Biochemist: The target is a DUF2543 family protein from Vibrio: MNESRTPQQNELMDKYYRPVNGSQQRSYDARTDLESHIMKVISKLEYSIDLFDDAIFSATEELESIDMDGQRKEDLLEVIHSLECDKSDFENQKICIERGMEEMCDRFEIETD

The starting antibody Fv, numbered sequentially along each chain, is: VH: QVQLQQSGAELVKPGASVKLSCKASGYFFTSYATNWVRQRPEQGLEWIGWISLEEDEIQYNEKFKGKATLTTDTSSSTAYMQLSRLTSEDSAVYFCARSRVNSGLGYWGQGTLVTVSA VL: DIVMTQSPATLSVTPGDRVSLSCRASQSIGFYFHWYQQKSHESPRLLIKYAFELESGIPSRFSGSGSGSDFTLSINSVEPEDVGVYYCQNGYTSVITFGAGTKLELK

Predicted structure:
Amino acid sequence: MNESRTPQQNELMDKYYRPVNGSQQRSYDARTDLESHIMKVISKLEYSIDLFDDAIFSATEELESIDMDGQRKEDLLEVIHSLECDKSDFENQKICIERGMEEMCDRFEIETD
Amino acid sequence: QVQLQQSGAELVKPGASVKLSCKASGYFFTSYATNWVRQRPEQGLEWIGWISLEEDEIQYNEKFKGKATLTTDTSSSTAYMQLSRLTSEDSAVYFCARSRVNSGLGYWGQGTLVTVSA
Amino acid sequence: DIVMTQSPATLSVTPGDRVSLSCRASQSIGFYFHWYQQKSHESPRLLIKYAFELESGIPSRFSGSGSGSDFTLSINSVEPEDVGVYYCQNGYTSVITFGAGTKLELK
Repeated sequence: MNESRTPQQNELMDKYYRPVNGSQQRSYDARTDLESHIMKVISKLEYSIDLFDDAIFSATEELESIDMDGQRKEDLLEVIHSLECDKSDFENQKICIERGMEEMCDRFEIETD
Repeated sequence: QVQLQQSGAELVKPGASVKLSCKASGYFFTSYATNWVRQRPEQGLEWIGWISLEEDEIQYNEKFKGKATLTTDTSSSTAYMQLSRLTSEDSAVYFCARSRVNSGLGYWGQGTLVTVSA
Repeated sequence: DIVMTQSPATLSVTPGDRVSLSCRASQSIGFYFHWYQQKSHESPRLLIKYAFELESGIPSRFSGSGSGSDFTLSINSVEPEDVGVYYCQNGYTSVITFGAGTKLELK
């Protein structure tokens, strides 16, 4: 576990999370706004992943439902594979963002009290 | 295109068991969790549990442990909930619903009415 | 388990009114909070996820706010088709809990 912060993390902490009375309230307000923006990104990633699922499902049904020559079948399989890779990338991005948000909230929990 | 089609209404006697089904179509069944929700007459929503093959996990509301058993049949893309030792308090509409982890319940079945009557 | 407390239990309104529905969680759940609408004889419908994010196809007169333990659903100009029961949901833990619901009805 990396206990120390990078210079960029320290700058963010100084800007948003340094506790003083007035600064504490401004830091809390900025943190809540940041969290809501991050949740919006997570929500959009979820939606995109669902759209990839829908596209892959439709392409898989097409592959199974008609007589295709070998080239057309291979082309469709390439599209499905590409979509699966894109979906996986979005899934990984969502997980990374969720983990980062979770870690940020744990580290700064006392500032919300 | 995403659809959850639930089995038809059940009229049963106290002490019996029933097995409700929820057939998924329009999506890869194994990529999502299937939730079960009870709504008794003129009452709110009660979450019963969920089952997910992707997470290899089943979670129950403690209130329904021993009452409900969740299973799936991947080959037919169908989720099942068995309710055992039924009483009149189990008379309700039972919904299934699809979700991802920590996400909302975006797609719902039409509900199955279970009536327990002597 | 996290208890979700909704208020008021019933809200009688006139079309065009601005209304707010409240839900309080028994502990902080961040933004992991969802709203549902259920019309008579229908299945529930996901309305707002993550406290503020409008689900696709939901009219823009609906909005959500709040975080932590206090959440609000607002309808800025109620329409007759908005009649129904509104439920809030804890999405923070793997054990899902719903509020008891707020019934929205016309005068």

Structural biologist: Every structure and outcome here comes from a prediction model, and real binding may differ.

Biochemist: The first round is R to A at VH position 98, in CDR-H3, where the arginine just grazes target D50. Is binding lower or higher?

Structural biologist: Predicted to be far lower, with no reliable pose. So slight a contact hardly explains that; the arginine may support the loop's shape.

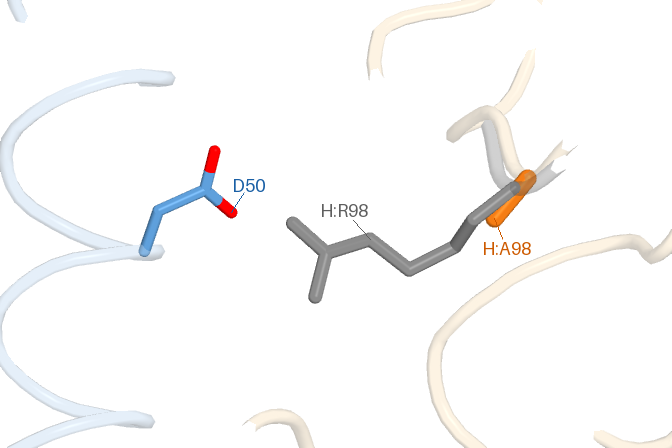
VH R98A near target D50, with the old side chain gray, the new one orange and target residues blue. Only one of the repeated predictions is pictured each time, with dashes for its possible hydrogen bonds; the text goes by what most predictions agree on, which may be fewer bonds.

Biochemist: VL E53, in CDR-L2, rests against target S43 and forms a salt bridge with K44. Is E to R worth it?

Structural biologist: Probably not; predicted binding falls steeply, and the complex becomes uncertain. Arginine would put a positive charge beside the target's lysine, likely turning attraction into repulsion.

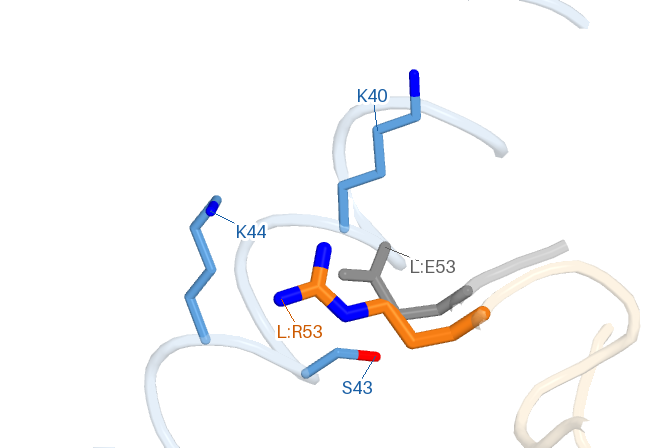
VL R53 and the original glutamate, with target K40, S43 and K44.

Biochemist: VL F31, in CDR-L1, lies against target E35, S36 and M39. Does F to G improve complementarity?

Structural biologist: Yes, modelled binding improves. Glycine only brushes target M39, but VL Y50 now packs against target I42. Removing the ring may let the neighbors settle closer. This becomes the template, the design that further replacements build on.

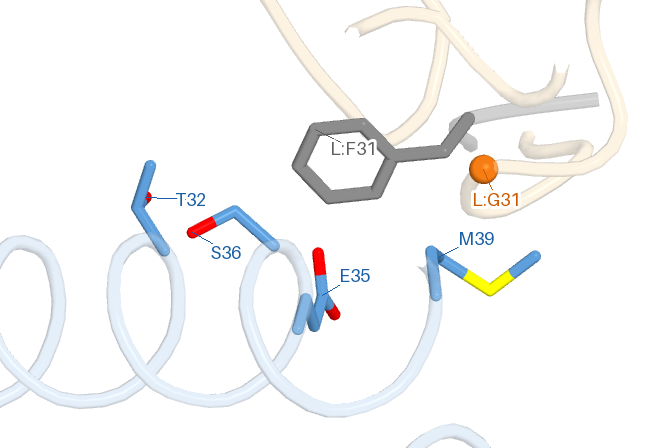
VL F31G beside target T32, E35, S36 and M39.

Biochemist: VH S31, in CDR-H1, lightly touches target D53 and K87. If my budget only covers improvements, does S to N qualify?

Structural biologist: It doesn't; predicted binding is about flat. Asparagine hydrogen-bonds to target D53 and the pose shifts, but that bond may only repay the cost of displacing water. Serine stays.

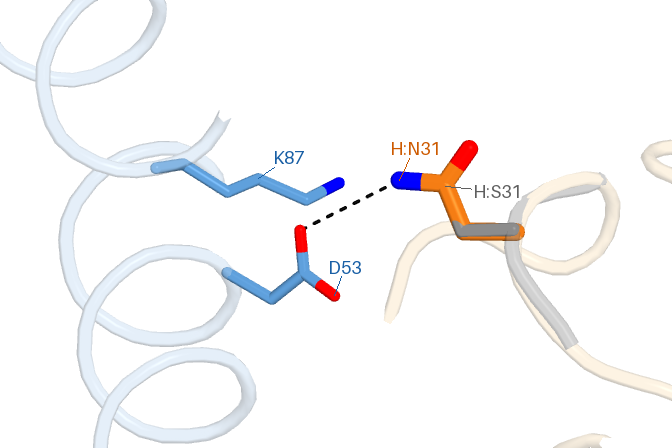
VH S31N with target D53 and K87.

Biochemist: VL Y32, in CDR-L1, packs against target M39 and hydrogen-bonds to E98. What happens with Y to S?

Structural biologist: Computed binding decreases sharply, and no convincing pose emerges. Serine keeps a hydroxyl, but presumably lacks the size to cover the methionine or reach the glutamate.

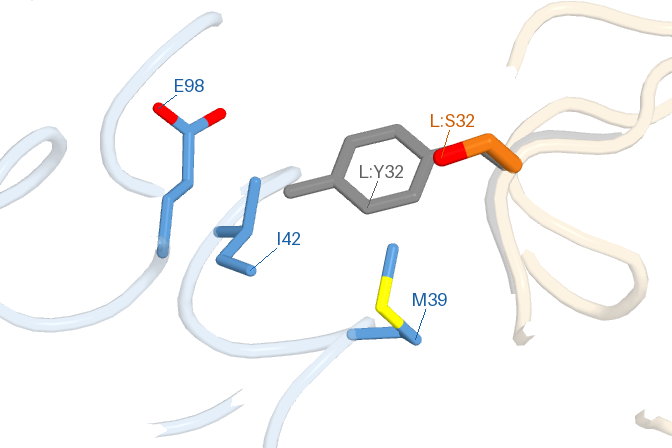
VL Y32S, laid onto the template's pose, with target M39, I42 and E98.

Biochemist: VH G26, in CDR-H1, makes glancing contact with target F57. What is the net effect of G to P?

Structural biologist: A predicted net loss, although proline does pack against that ring. The loop may need a backbone shape that glycine adopts easily.

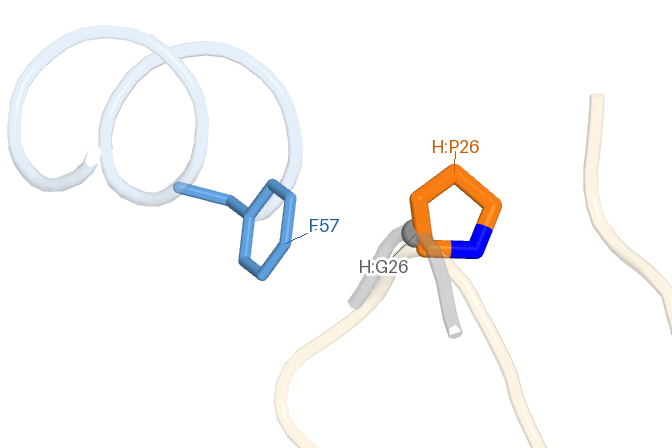
VH G26P next to target F57.

Biochemist: Back to VL E53, which meets target S43 and K44. Is binding lower or higher after E to D?

Structural biologist: Higher, in the model. Aspartate keeps the salt bridge to target K44, packs against both residues and adds a hydrogen bond to S43. VH R100 also gains contact with target E46. The shorter acid seems to hold the same charge in a snugger fit, and it joins the template.

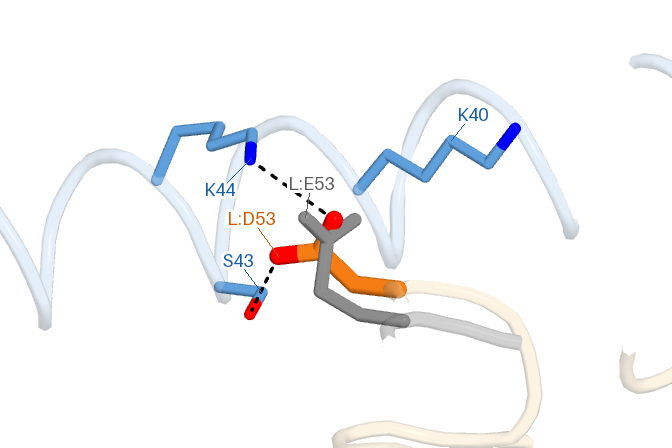
VL E53D among target K40, S43 and K44.

Biochemist: VL Y50, in CDR-L2, covers target M39, I42, S43 and E46, and hydrogen-bonds to E46. Is Y to K worth trying?

Structural biologist: Probably not; a large drop is predicted, with no dependable placement. Lysine could in principle pair with the glutamate, but a flexible chain is probably a poor substitute for a broad ring over methionine and isoleucine.

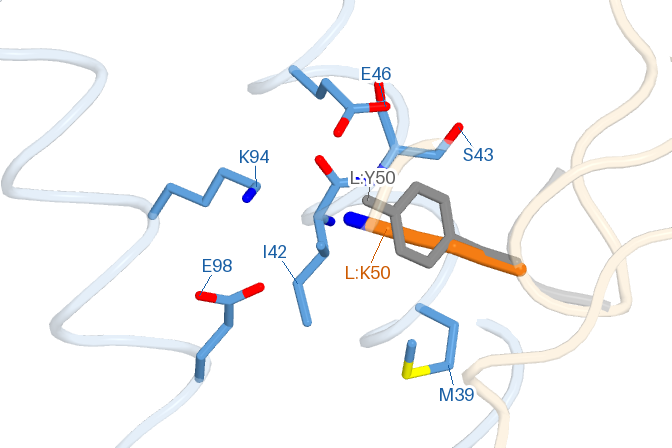
VL Y50K, laid onto the template's pose, with target residues including M39, I42, S43 and E46.

Biochemist: VH G26 now skims target D54 and F57. Does G to L improve the fit?

Structural biologist: No, predicted binding worsens greatly, and the pose is unresolved. Together with the proline result, this suggests the spot needs glycine's flexibility or small size.

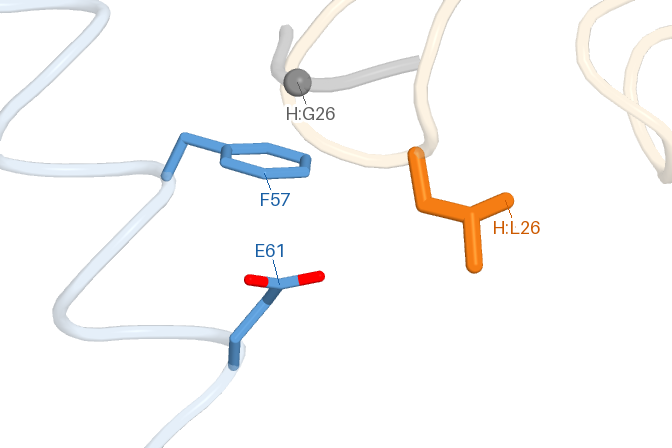
VH G26L, laid onto the template's pose, near target F57 and E61.

Biochemist: Its neighbor, VH Y27, is only just in contact with target F57. Does Y to W earn a place in my budget?

Structural biologist: It doesn't; modelled binding goes far down, with no trustworthy pose. The contacts don't explain it, though the larger ring might disturb the folding of CDR-H1.

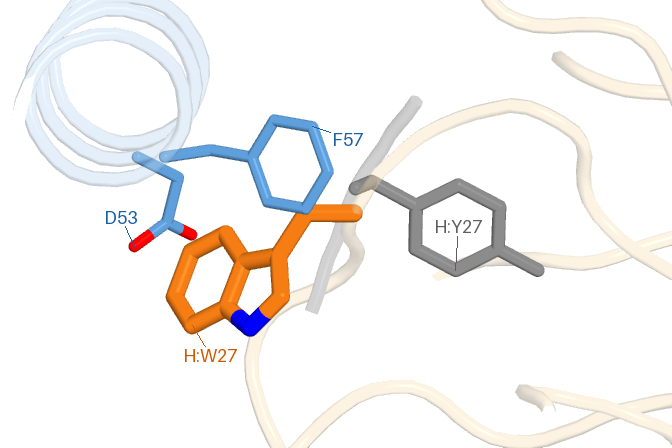
VH Y27W, laid onto the template's pose, near target D53 and F57.

Biochemist: VL Y32 lies against target M39 and E98, still hydrogen-bonding to the latter. What happens with Y to G?

Structural biologist: Binding is expected to decrease heavily. Glycine makes no lasting contact and the pose moves. Packing is also lost between VH R100 and target E46, VL Y50 and target I42, and VL F52 and target M39. With the serine result, this suggests the tyrosine steadies the wider interface.

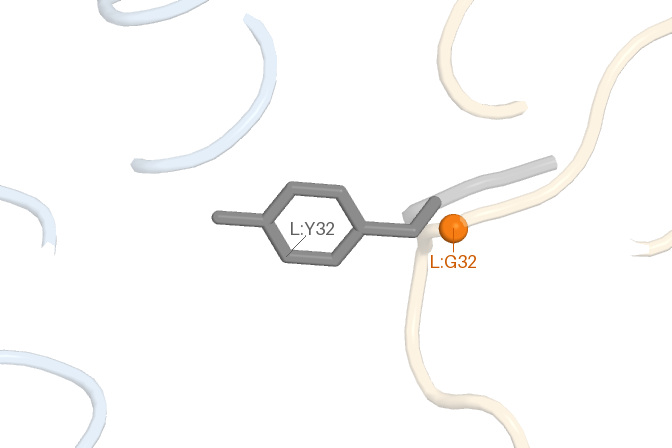
VL Y32G, with the template laid onto the new pose and no target residue close enough to draw.

Biochemist: In the current template, VH S31 has no consistent target contact. What is the net effect of S to R?

Structural biologist: A predicted net gain. Arginine forms salt bridges with target D53 and E84, though it sits near the positive K87. VH Y32 loses its hydrogen bond to target D53 and VH R100 its packing on target E46, while VH E54 is no longer close to the like-charged target E91. Reaching two acids probably outweighs the costs. Arginine enters the template.

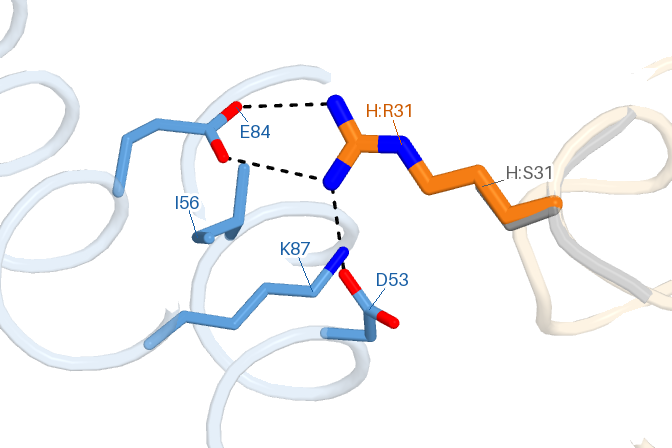
VH S31R with target D53, I56, E84 and K87.

Biochemist: With VH R31 bridging target D53 and E84, is binding lower or higher after R to A?

Structural biologist: Lower, by prediction. Alanine scarcely reaches target D53, the pose shifts, and VL S67, in the framework, loses a hydrogen bond to target Y28. That supports the idea that length and positive charge matter here.

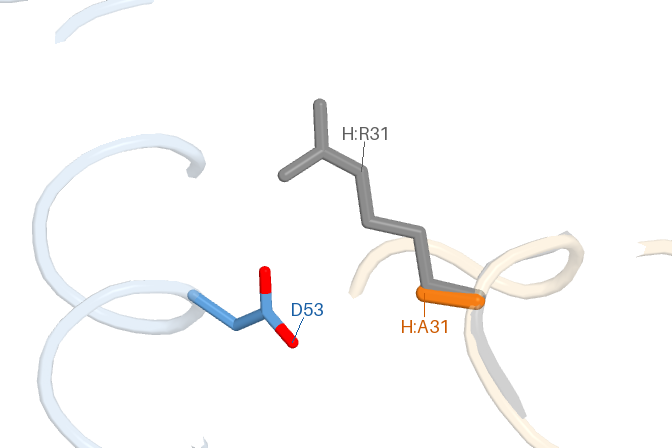
VH R31A near target D53, with the template laid onto the new pose.

Biochemist: VL G31 is at the fringe of target E35 and M39. Is G to L worthwhile?

Structural biologist: Probably not; binding is predicted to fall. Leucine packs against both, but the pose changes. VL Y32 loses its hydrogen bond to target E98, VL Y50 its contact with target I42, and VL D53 its packing on target K44. Like phenylalanine, leucine seems to gain local contact at its neighbors' expense.

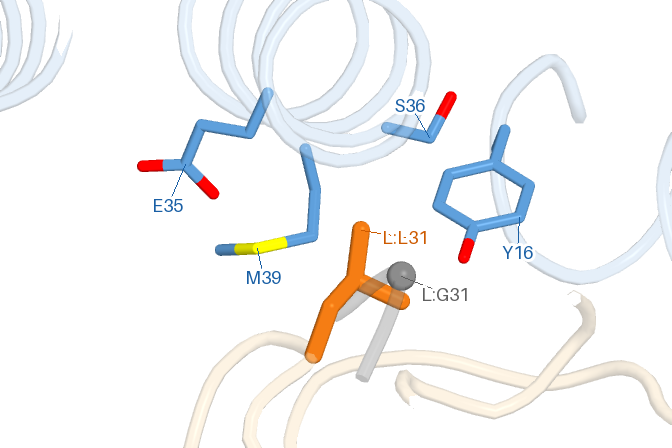
VL G31L with target Y16, E35, S36 and M39.

Biochemist: VH Y32, in CDR-H1, packs against target D50 and hydrogen-bonds to it. Does Y to R improve complementarity?

Structural biologist: No, computed binding worsens. Arginine makes salt bridges to target D50 and D53, but the hydrogen bonds from VH S103 to target E46 and VL S67 to target Y28 disappear. VH R31 and R100 already serve those acids, so another positive charge may be redundant.

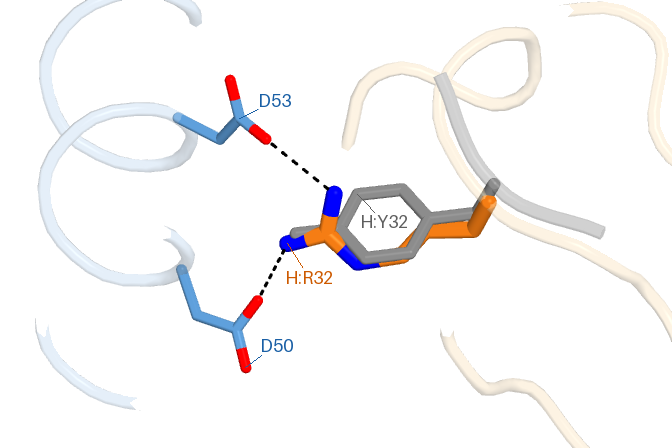
VH Y32R facing target D50 and D53.

Biochemist: Which design comes out best overall?

Structural biologist: The one carrying VL F31G, VL E53D and VH S31R. Its predicted binding is far better than the starting design's, with moderate confidence in the interface. Its sequence is: VH: QVQLQQSGAELVKPGASVKLSCKASGYFFTRYATNWVRQRPEQGLEWIGWISLEEDEIQYNEKFKGKATLTTDTSSSTAYMQLSRLTSEDSAVYFCARSRVNSGLGYWGQGTLVTVSA VL: DIVMTQSPATLSVTPGDRVSLSCRASQSIGGYFHWYQQKSHESPRLLIKYAFDLESGIPSRFSGSGSGSDFTLSINSVEPEDVGVYYCQNGYTSVITFGAGTKLELK

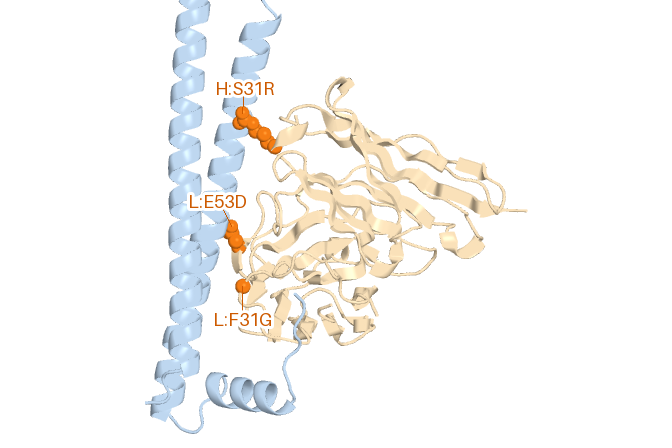
The final complex, with the target pale blue, the binder pale orange and the side chains that differ from the start as orange spheres.

Biochemist: So what does this target want from a binder?

Structural biologist: The predictions favor aromatic rings at VL Y32, Y50 and F52 around the target's helical M39 patch, with the tyrosines hydrogen-bonding to target E98 and E46. They favor a short acid at VL 53 for target S43 and K44, and arginines at VH 31 and 100 for the acidic patch of target D50, D53 and E84. VH Y32 holds target D50, and VH F28 covers target I56 and F57, though that phenylalanine is never varied.

They also favor keeping glycine at VL 31 and VH 26, and leaving VH Y27 and R98 alone despite their faint contacts. They argue against shrinking VL Y32, trading interface tyrosines for charged side chains, or placing a positive charge opposite target K44. In these models, a new contact tends to help only when the surrounding interface can accommodate it.